Client: The site on HspR, a heat shock transcriptional repressor from Campylobacter, mixes charged side chains with small nonpolar patches. How can a nanobody repay the cost of stripping water from such a surface?

The target is: MSQKVEYLISAVAKMFDIHPQTLRQYEKEGLVEPSRSDGKMRLYSAEDIERVREVLRLTRQMGVNLAGAKLILELQSKISYYESLLKEKPSKNALVKSAKYEIVFLDSKNKP

The starting nanobody, numbered sequentially rather than by an antibody scheme, is: EVQLVESGGGLVQAGGSLRLSCVASGITISNDDLAWYRQPPGNERDWVATIDDTGPNYADSVKGRFTVSRDNAKNTLYLQMNSLEPEDTATYYCWDISHDIWGQGTLVTVSS

Predicted starting complex, target first:
């Protein structure tokens, strides 16, 4: 078990060269959910840092608005979850190995 | 040029009250996460209270006796301290967590 490093909002703001209020807006939109240390202050985990990084990539580099960024993050999380399930159960064929662009169902069992 | 200046400290008898002020200059603190910390003589800084957009939070040792508030028109953070006890004796610091700026501190001495 490794020691977790957590960051203050000011440290994260400096890390990405953004205003602290940008991070607060991300929280209001549900894009990042920093924890609280016994109600004292917001603490950002390594996971939170990566979410902020991805939001910045989607919004600033790709021009996605915040609503779209939230949807993309939710879909990416769902895809990652299903991919982890596939790795735990060795695939019998390519239909279980879904591509990142589509999910293919095995309907050939019902051959005419 | 950016600074926080605490005031309102002094000597008070147990059971008394004081109101501390923290005036910001060079920044606007109205949307920031703000905190009060205190450093008892010979000890490390202890958290006292935080105020942000979700409202105030307090250390257990001061709940019901201390109230944190802000006056956006005066760009000032307050700490109302009631029912003071000798263990409240400390240098009190304000902290703008969002910008990572500390005040210089104001000494509170509570005599029995």
């Amino acid at each position: 078990m490794s020691q977790k490093v957590e960051y203050l909002i000011s440290a994260v703001a400096k890390m990405f060269d953004i205003h602290p209020q940008t991070l607060r807006q991300y929280e209001k939109e549900g894009l990042v959910e920093p924890s609280r240390s016994d109600g004292k202050m917001r603490l950002y985990s390594a996971e939170d840092i990566e979410r902020v990084r991805e939001v910045l990539r989607l919004t600033r580099q790709m021009g996605v608005n915040l609503a779209g960024a939230k949807l993309i993050l939710e879909l990416q999380s769902k895809i990652s979850y299903y991919e982890s399930l596939l790795k735990e159960k060795p695939s019998k064929n390519a239909l279980v190995k879904s591509a990142k662009y589509e999910i293919v169902f095995l309907d050939s069992k019902n051959k005419p | 040029e950016v600074q926080l200046v605490e005031s309102g400290g002094g000597l008070v008898q147990a059971g008394g009250s004081l109101r501390l002020s923290c005036v910001a200059s060079g920044i606007t603190i109205s949307n920031d996460d703000l905190a009060w910390y205190r450093q008892p003589p010979g000890n490390e800084r202890d958290w006292v209270a935080t105020i942000d957009d979700t409202g105030p939070n307090y250390a257990d040792s001061v709940k019901g006796r201390f109230t944190v508030s802000r006056d956006n028109a005066k760009n000032t953070l307050y700490l109302q301290m009631n029912s003071l006890e000798p263990e409240d004796t400390a240098t009190y610091y304000c902290w703008d967590i969002s910008h990572d700026i500390w005040g210089q501190g104001t000494l509170v001495t509570v005599s029995s």

Consultant: It has to replace that water with suitable partners. Its CDR1 and CDR2 loops meet the target's Q21, R24, R36 and R42, while CDR3 rests on target L8, P20 and M41. All structures and outcomes here are computed, not measured. Each candidate is made from, and compared with, the best design so far.

Client: In CDR3, S98 rests on target P20. What does S98->K do?

Consultant: It is predicted to weaken binding, so serine stays. No reliable pose emerges, though lysine may be repelled by the target's nearby R24.

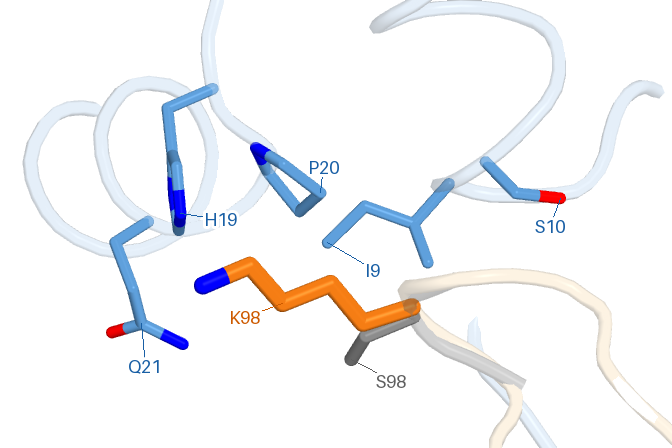
S98->K laid onto the earlier pose, with the old side chain gray, the new one orange and target residues, including H19 and P20, blue. In every panel, a dashed line is a polar contact in that particular model; the text follows the consensus of the predictions, so the two can differ.

Client: What about N31->D/G55->Q/H99->F? N31 has a backbone hydrogen bond with target Q21, G55 has no lasting contact, and H99 grazes target S10 and H19.

Consultant: Predicted binding is improved, and all three carry forward. D31 has backbone hydrogen bonds with target Q21 and R24, F99 packs against target H19 and P20, and Q55 stays free. The phenyl ring may cover that patch better than histidine does, but no mutation can be credited alone.

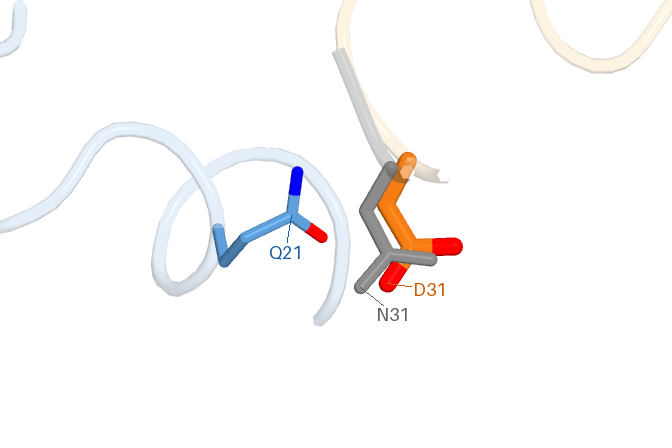
N31->D beside target Q21.

Client: I97 lies against target M41, and S98 against target P20. How does I97->V/S98->D fare?

Consultant: The pair is predicted to strengthen binding and is kept. D98 still contacts P20 and adds a salt bridge to target R24, while the smaller V97 only brushes the target. Binder D52 and D53 lose their bridges to target R42 and R24, respectively. The new charge pair plausibly outweighs those losses, although valine's share is unknown.

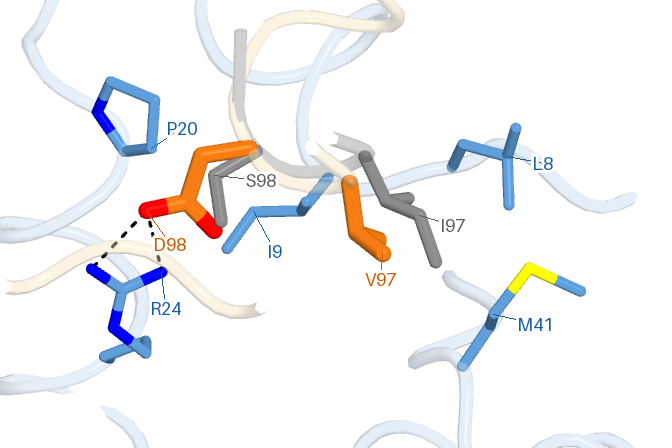
I97->V/S98->D with target P20, R24 and M41.

Client: And D33->R/F99->V? D33 forms a salt bridge with target R42, and F99 covers target H19 and P20.

Consultant: This candidate is far less likely to bind, by the model, and has no dependable pose. Arginine probably turns attraction into repulsion, while valine offers less packing surface. Either could be responsible.

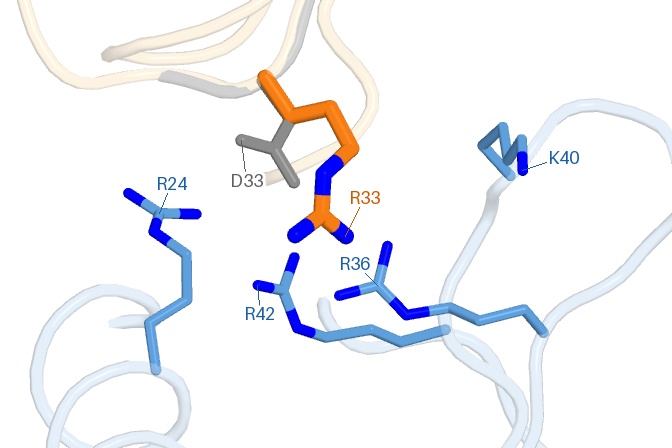
D33->R laid onto the earlier pose, near target R24, R36 and R42.

Client: D31->S/D33->G changes D31, with its backbone bonds to target Q21 and R24, and again the partner of target R42. What happens?

Consultant: Predicted binding is sharply reduced. Without a trustworthy pose, I can only infer that removing two acids beside target arginines is costly. Glycine may also loosen CDR1.

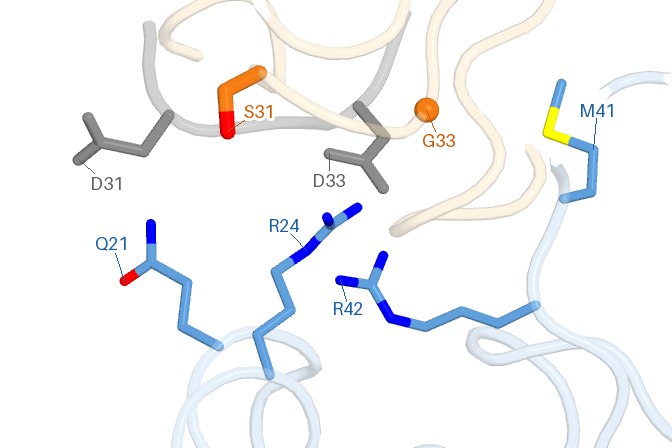
D31->S/D33->G with target Q21, R24 and R42.

Client: What does F99->Q alone do, replacing the ring on target H19 and P20?

Consultant: It is predicted to diminish binding greatly. Q99 holds no stable contact with the target. This suggests that the histidine and proline rings need a broad nonpolar face against them, which a flexible, water-loving amide cannot supply.

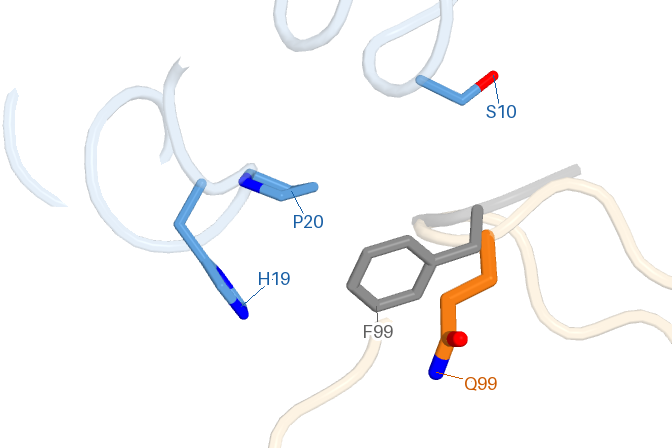
F99->Q near target S10, H19 and P20.

Client: Consider N57->E/D98->V/F99->V. N57 leans on target K40, D98 meets target P20 and R24, and F99 covers target H19 and P20.

Consultant: The predicted effect is strongly negative, and the pose is uncertain. The valines presumably sacrifice both a salt bridge and aromatic packing. Whatever glutamate might gain near the target's lysine cannot be separated out.

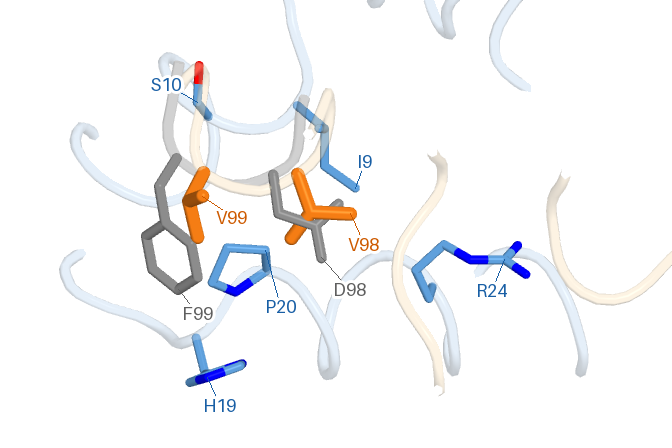
D98->V/F99->V with target H19, P20 and R24.

Client: How about N57->A/W95->F/F99->W? Besides those contacts at 57 and 99, it involves W95, which sits on target L8 and M41.

Consultant: By the model, binding is much less likely, with no convincing pose. Both rings remain aromatic, so size and shape may matter, but losing the amide at 57 could also contribute.

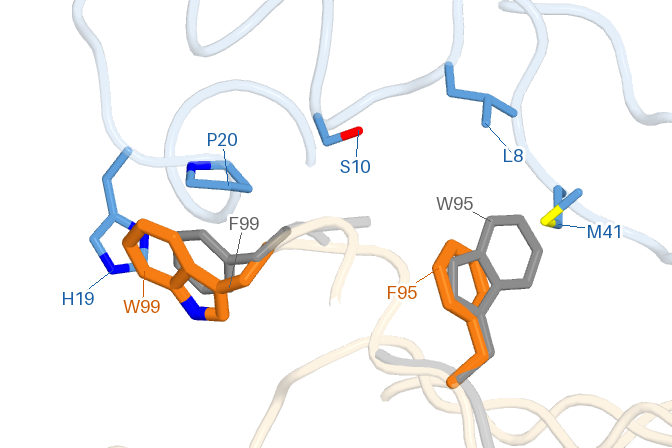
W95->F/F99->W with target L8, H19, P20 and M41.

Client: T54 in CDR2 has no steady partner. What comes of T54->R?

Consultant: Predicted binding is essentially unchanged, so threonine stays. R54 forms a salt bridge with target E27 but also lies against the positively charged target R36. Attraction and repulsion may roughly cancel.

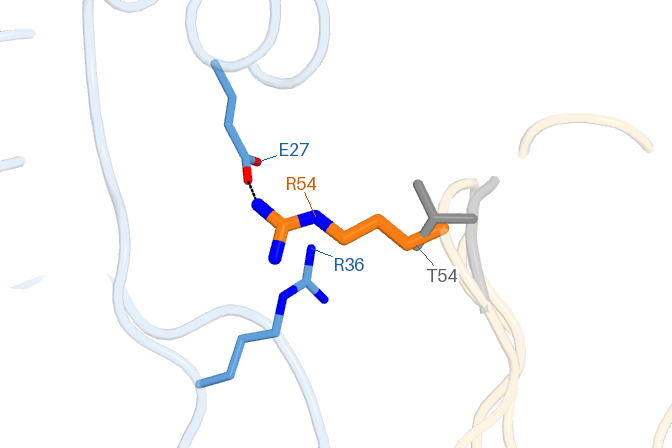
T54->R near target E27 and R36, with the old binder laid onto the new pose.

Client: What of D31->H/D33->W/D98->M? D31 has backbone bonds to target Q21 and R24, while D33 and D98 pair with target R42 and R24.

Consultant: Together they are predicted to weaken binding severely. H31 retains the backbone bond to R24, W33 packs against target I9 and R42, and M98 against target I9, P20 and R24. Binder D52 and D53 even regain their lost bridges. Apparently none of this replaces the charge pairs removed.

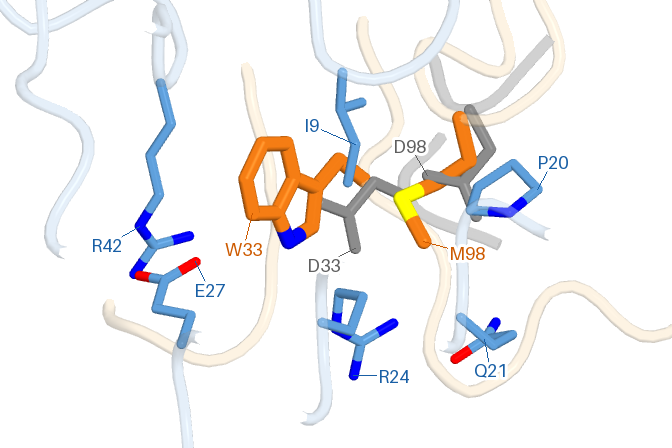
D33->W/D98->M with target I9, P20, R24 and R42.

Client: And D98->Q by itself, at the residue touching target P20 and bridging to target R24?

Consultant: Predicted binding falls steeply. Q98 hydrogen-bonds to R24 and packs against target I9, P20 and R24, so it is well engaged. The likely loss is charge: a neutral amide compensates an arginine less well than a carboxylate does.

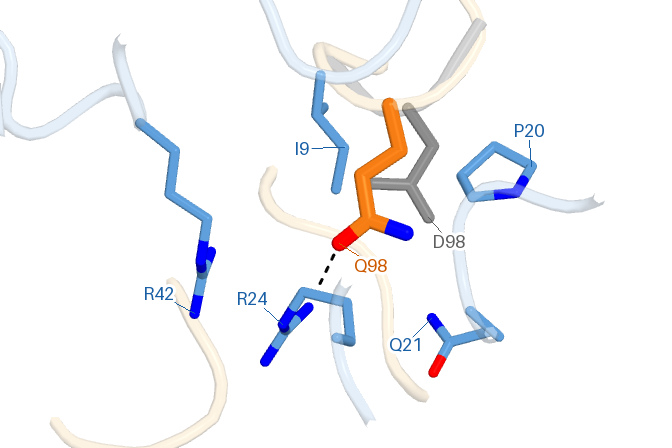
D98->Q among target I9, P20 and R24.

Client: In T28->S/D32->N/T54->R, neither threonine has a regular contact, and D32 just skims target R24. What is the result?

Consultant: The combination is predicted to boost binding and becomes the best design so far. S28 stays free, N32 lightly touches target Q21 and R24, and R54 again pairs with target E27 beside R36. Binder T50, N57 and V97 gain backbone-mediated hydrogen bonds with target K40, G39 and S10, respectively, while binder W47 and T50 release G39. Since T54->R alone is neutral, the CDR1 mutations seem to matter, by themselves or together with it.

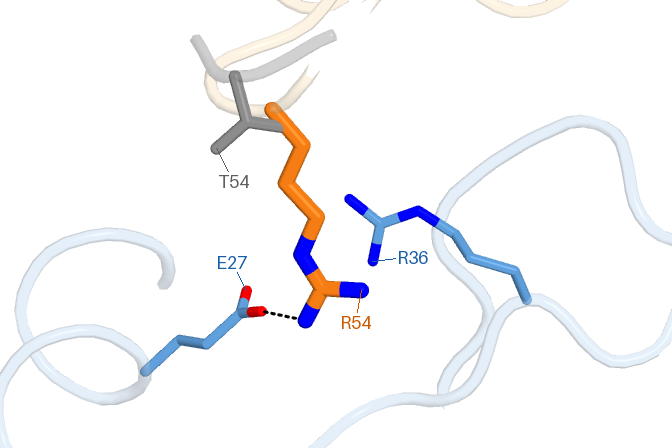
T54->R beside target E27 and R36, with the old binder placed on the new pose.

Client: W95 covers target L8 and M41, and D98 pairs with target R24. How does W95->Y/D98->R do?

Consultant: The predicted effect is negative and large, leaving no credible pose. An arginine facing R24 probably repels it, and tyrosine may cover the nonpolar patch less fully.

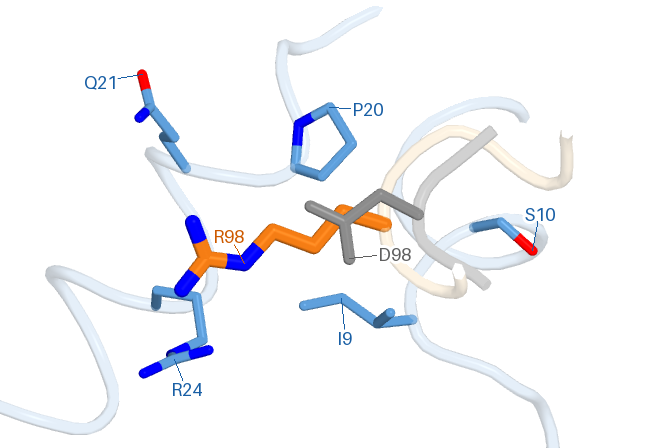
D98->R near target I9, P20 and R24.

Client: What about S30->Q/N57->D? S30 hardly reaches target Q21, and N57 hydrogen-bonds to the backbone of target G39.

Consultant: Predicted binding is greatly reduced. Q30 remains marginal, while D57 rests on target K40 without the G39 bond, and binder T50 shifts its bond from K40 to G39. Aspartate lacks asparagine's side-chain hydrogen-bond donor, which may matter against this loop, though the mutation is not isolated.

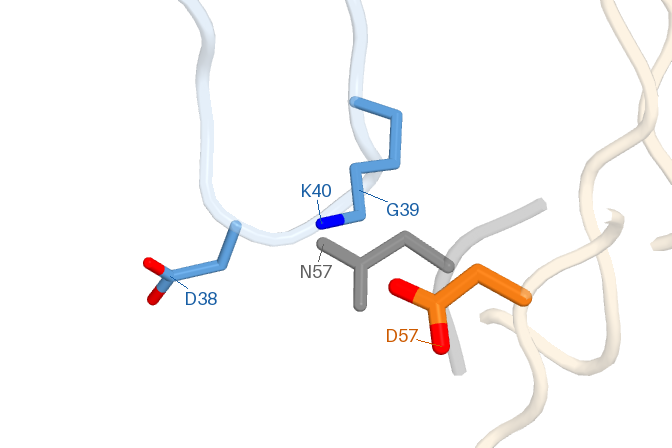
N57->D beside target D38, G39 and K40.

Client: R54 pairs with target E27 and lies against target R36. What does R54->K change?

Consultant: It is predicted to diminish binding. Lysine keeps the salt bridge and the nearby like charge, but loses the packing against R36. Arginine's flat guanidinium group may provide surface that lysine cannot.

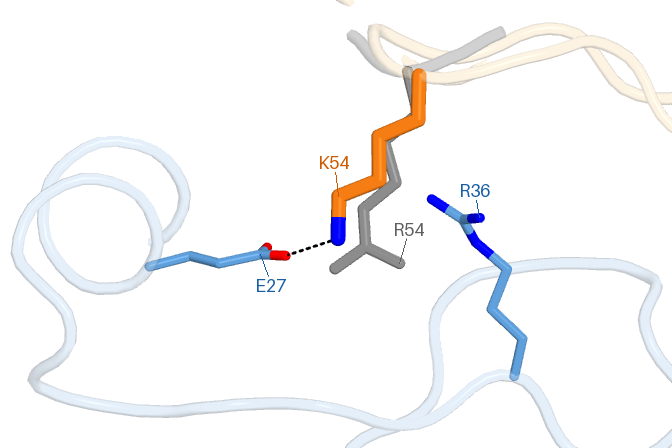
R54->K with target E27 and R36.

Client: Back at the aspartate meeting target P20 and R24, what follows from D98->Y?

Consultant: The candidate is much less likely to bind, by the model. Tyrosine packs against target I9, P20 and R24 and hydrogen-bonds to R24, while binder D33 loses a salt bridge to that arginine. As with glutamine, neutral contacts seem a poor substitute for the charge.

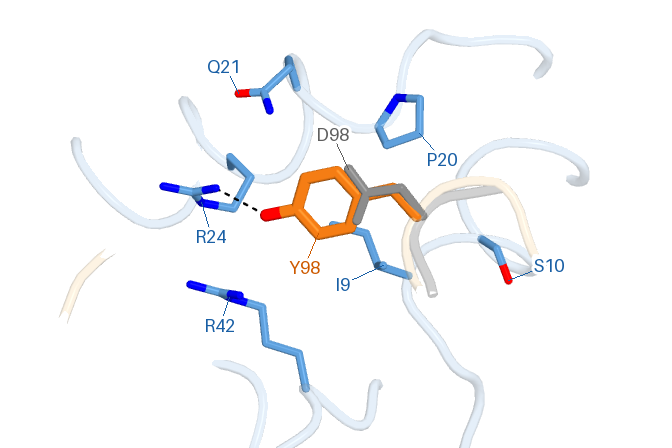
D98->Y among target I9, P20 and R24.

Client: P56 in CDR2 makes no persistent target contact. What about P56->T?

Consultant: The predicted effect is positive, and the mutation is kept. T56 makes no persistent contact either. Binder T50, D53 and R54 gain packing against target M41, R24 and E27, respectively, while other contacts go, including R54's with target R36 and N57's with target G39. Removing proline may let the loop settle differently, but the contacts do not clearly explain the gain.

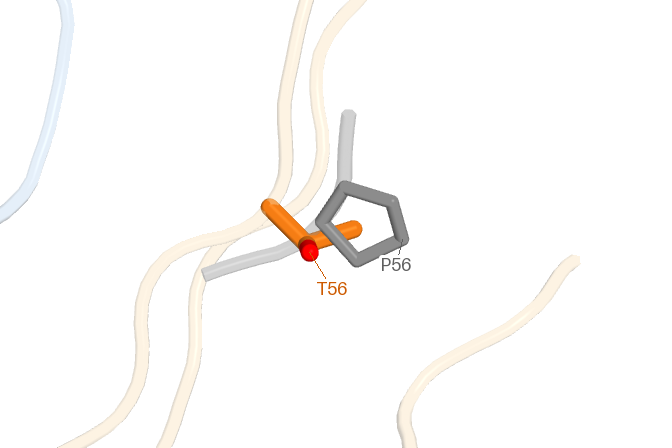
P56->T, with no target residue close enough to draw.

Client: D52 forms a salt bridge with target R36. How does D52->Q fare?

Consultant: It is predicted to weaken binding substantially. Q52 hydrogen-bonds to R36 and to the backbone of target K40, while binder T50 loses its own bond to that backbone. Again, an amide appears unable to stand in for an acid facing arginine.

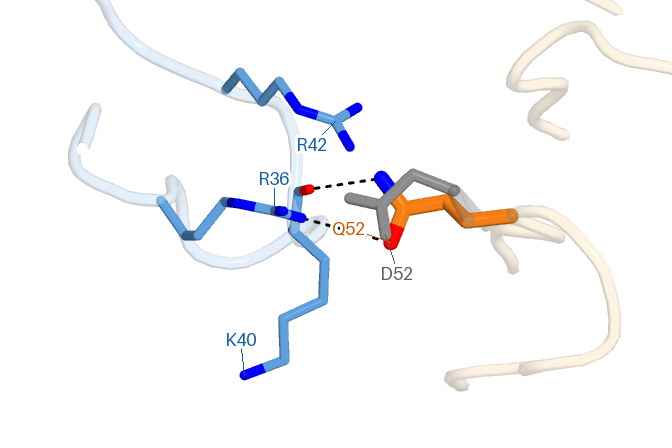
D52->Q with target R36, K40 and R42.

Client: And D53->Y, where the aspartate touches target R24 and pairs with target R42?

Consultant: Predicted binding is reduced, so aspartate stays. Tyrosine spreads across target R24, E27 and K28, but the salt bridge disappears, and binder R54, Q55 and N57 lose contacts. The added surface probably fails to repay those losses.

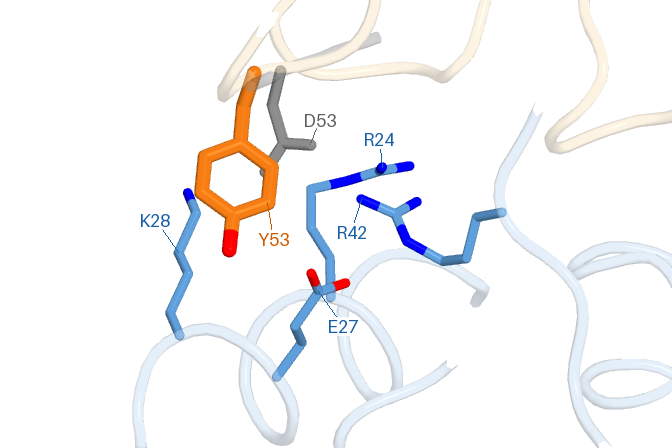
D53->Y with target R24, E27, K28 and R42.

Client: Which design is best overall?

Consultant: The one carrying T28->S/N31->D/D32->N/T54->R/G55->Q/P56->T/I97->V/S98->D/H99->F. It is predicted to bind far better than the start, with a confidently modelled interface.

Its sequence is: EVQLVESGGGLVQAGGSLRLSCVASGISISDNDLAWYRQPPGNERDWVATIDDRQTNYADSVKGRFTVSRDNAKNTLYLQMNSLEPEDTATYYCWDVDFDIWGQGTLVTVSS

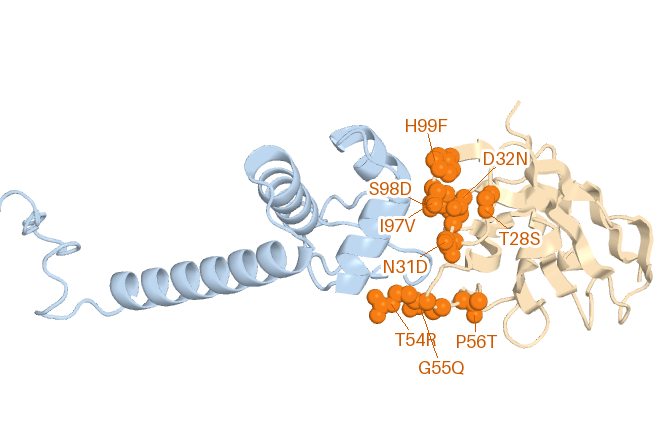
The final complex, with the target pale blue, the binder pale orange and side chains that differ from the start as orange spheres.

Client: So what does this target want from a binder?

Consultant: The predictions favor acids facing its arginines: binder D98 against target R24, D52 against R36, D53 against R42, and D33 against both R24 and R42. Single mutations support the first three, whereas D33 changes only in combinations.

They also favor aromatic cover for the nonpolar patches, with binder F99 on target H19 and P20 and, on less direct evidence, W95 on target L8 and M41. In CDR2, T50 and N57 hydrogen-bond to the backbone of target K40, arginine at 54 does better than lysine opposite target E27, and threonine at 56 does better than proline.

What they disfavor is a positive charge at binder position 98, a flexible polar side chain in place of the ring at 99, and trading those aspartates for amides or bulky rings, even when the replacement touches more of the target.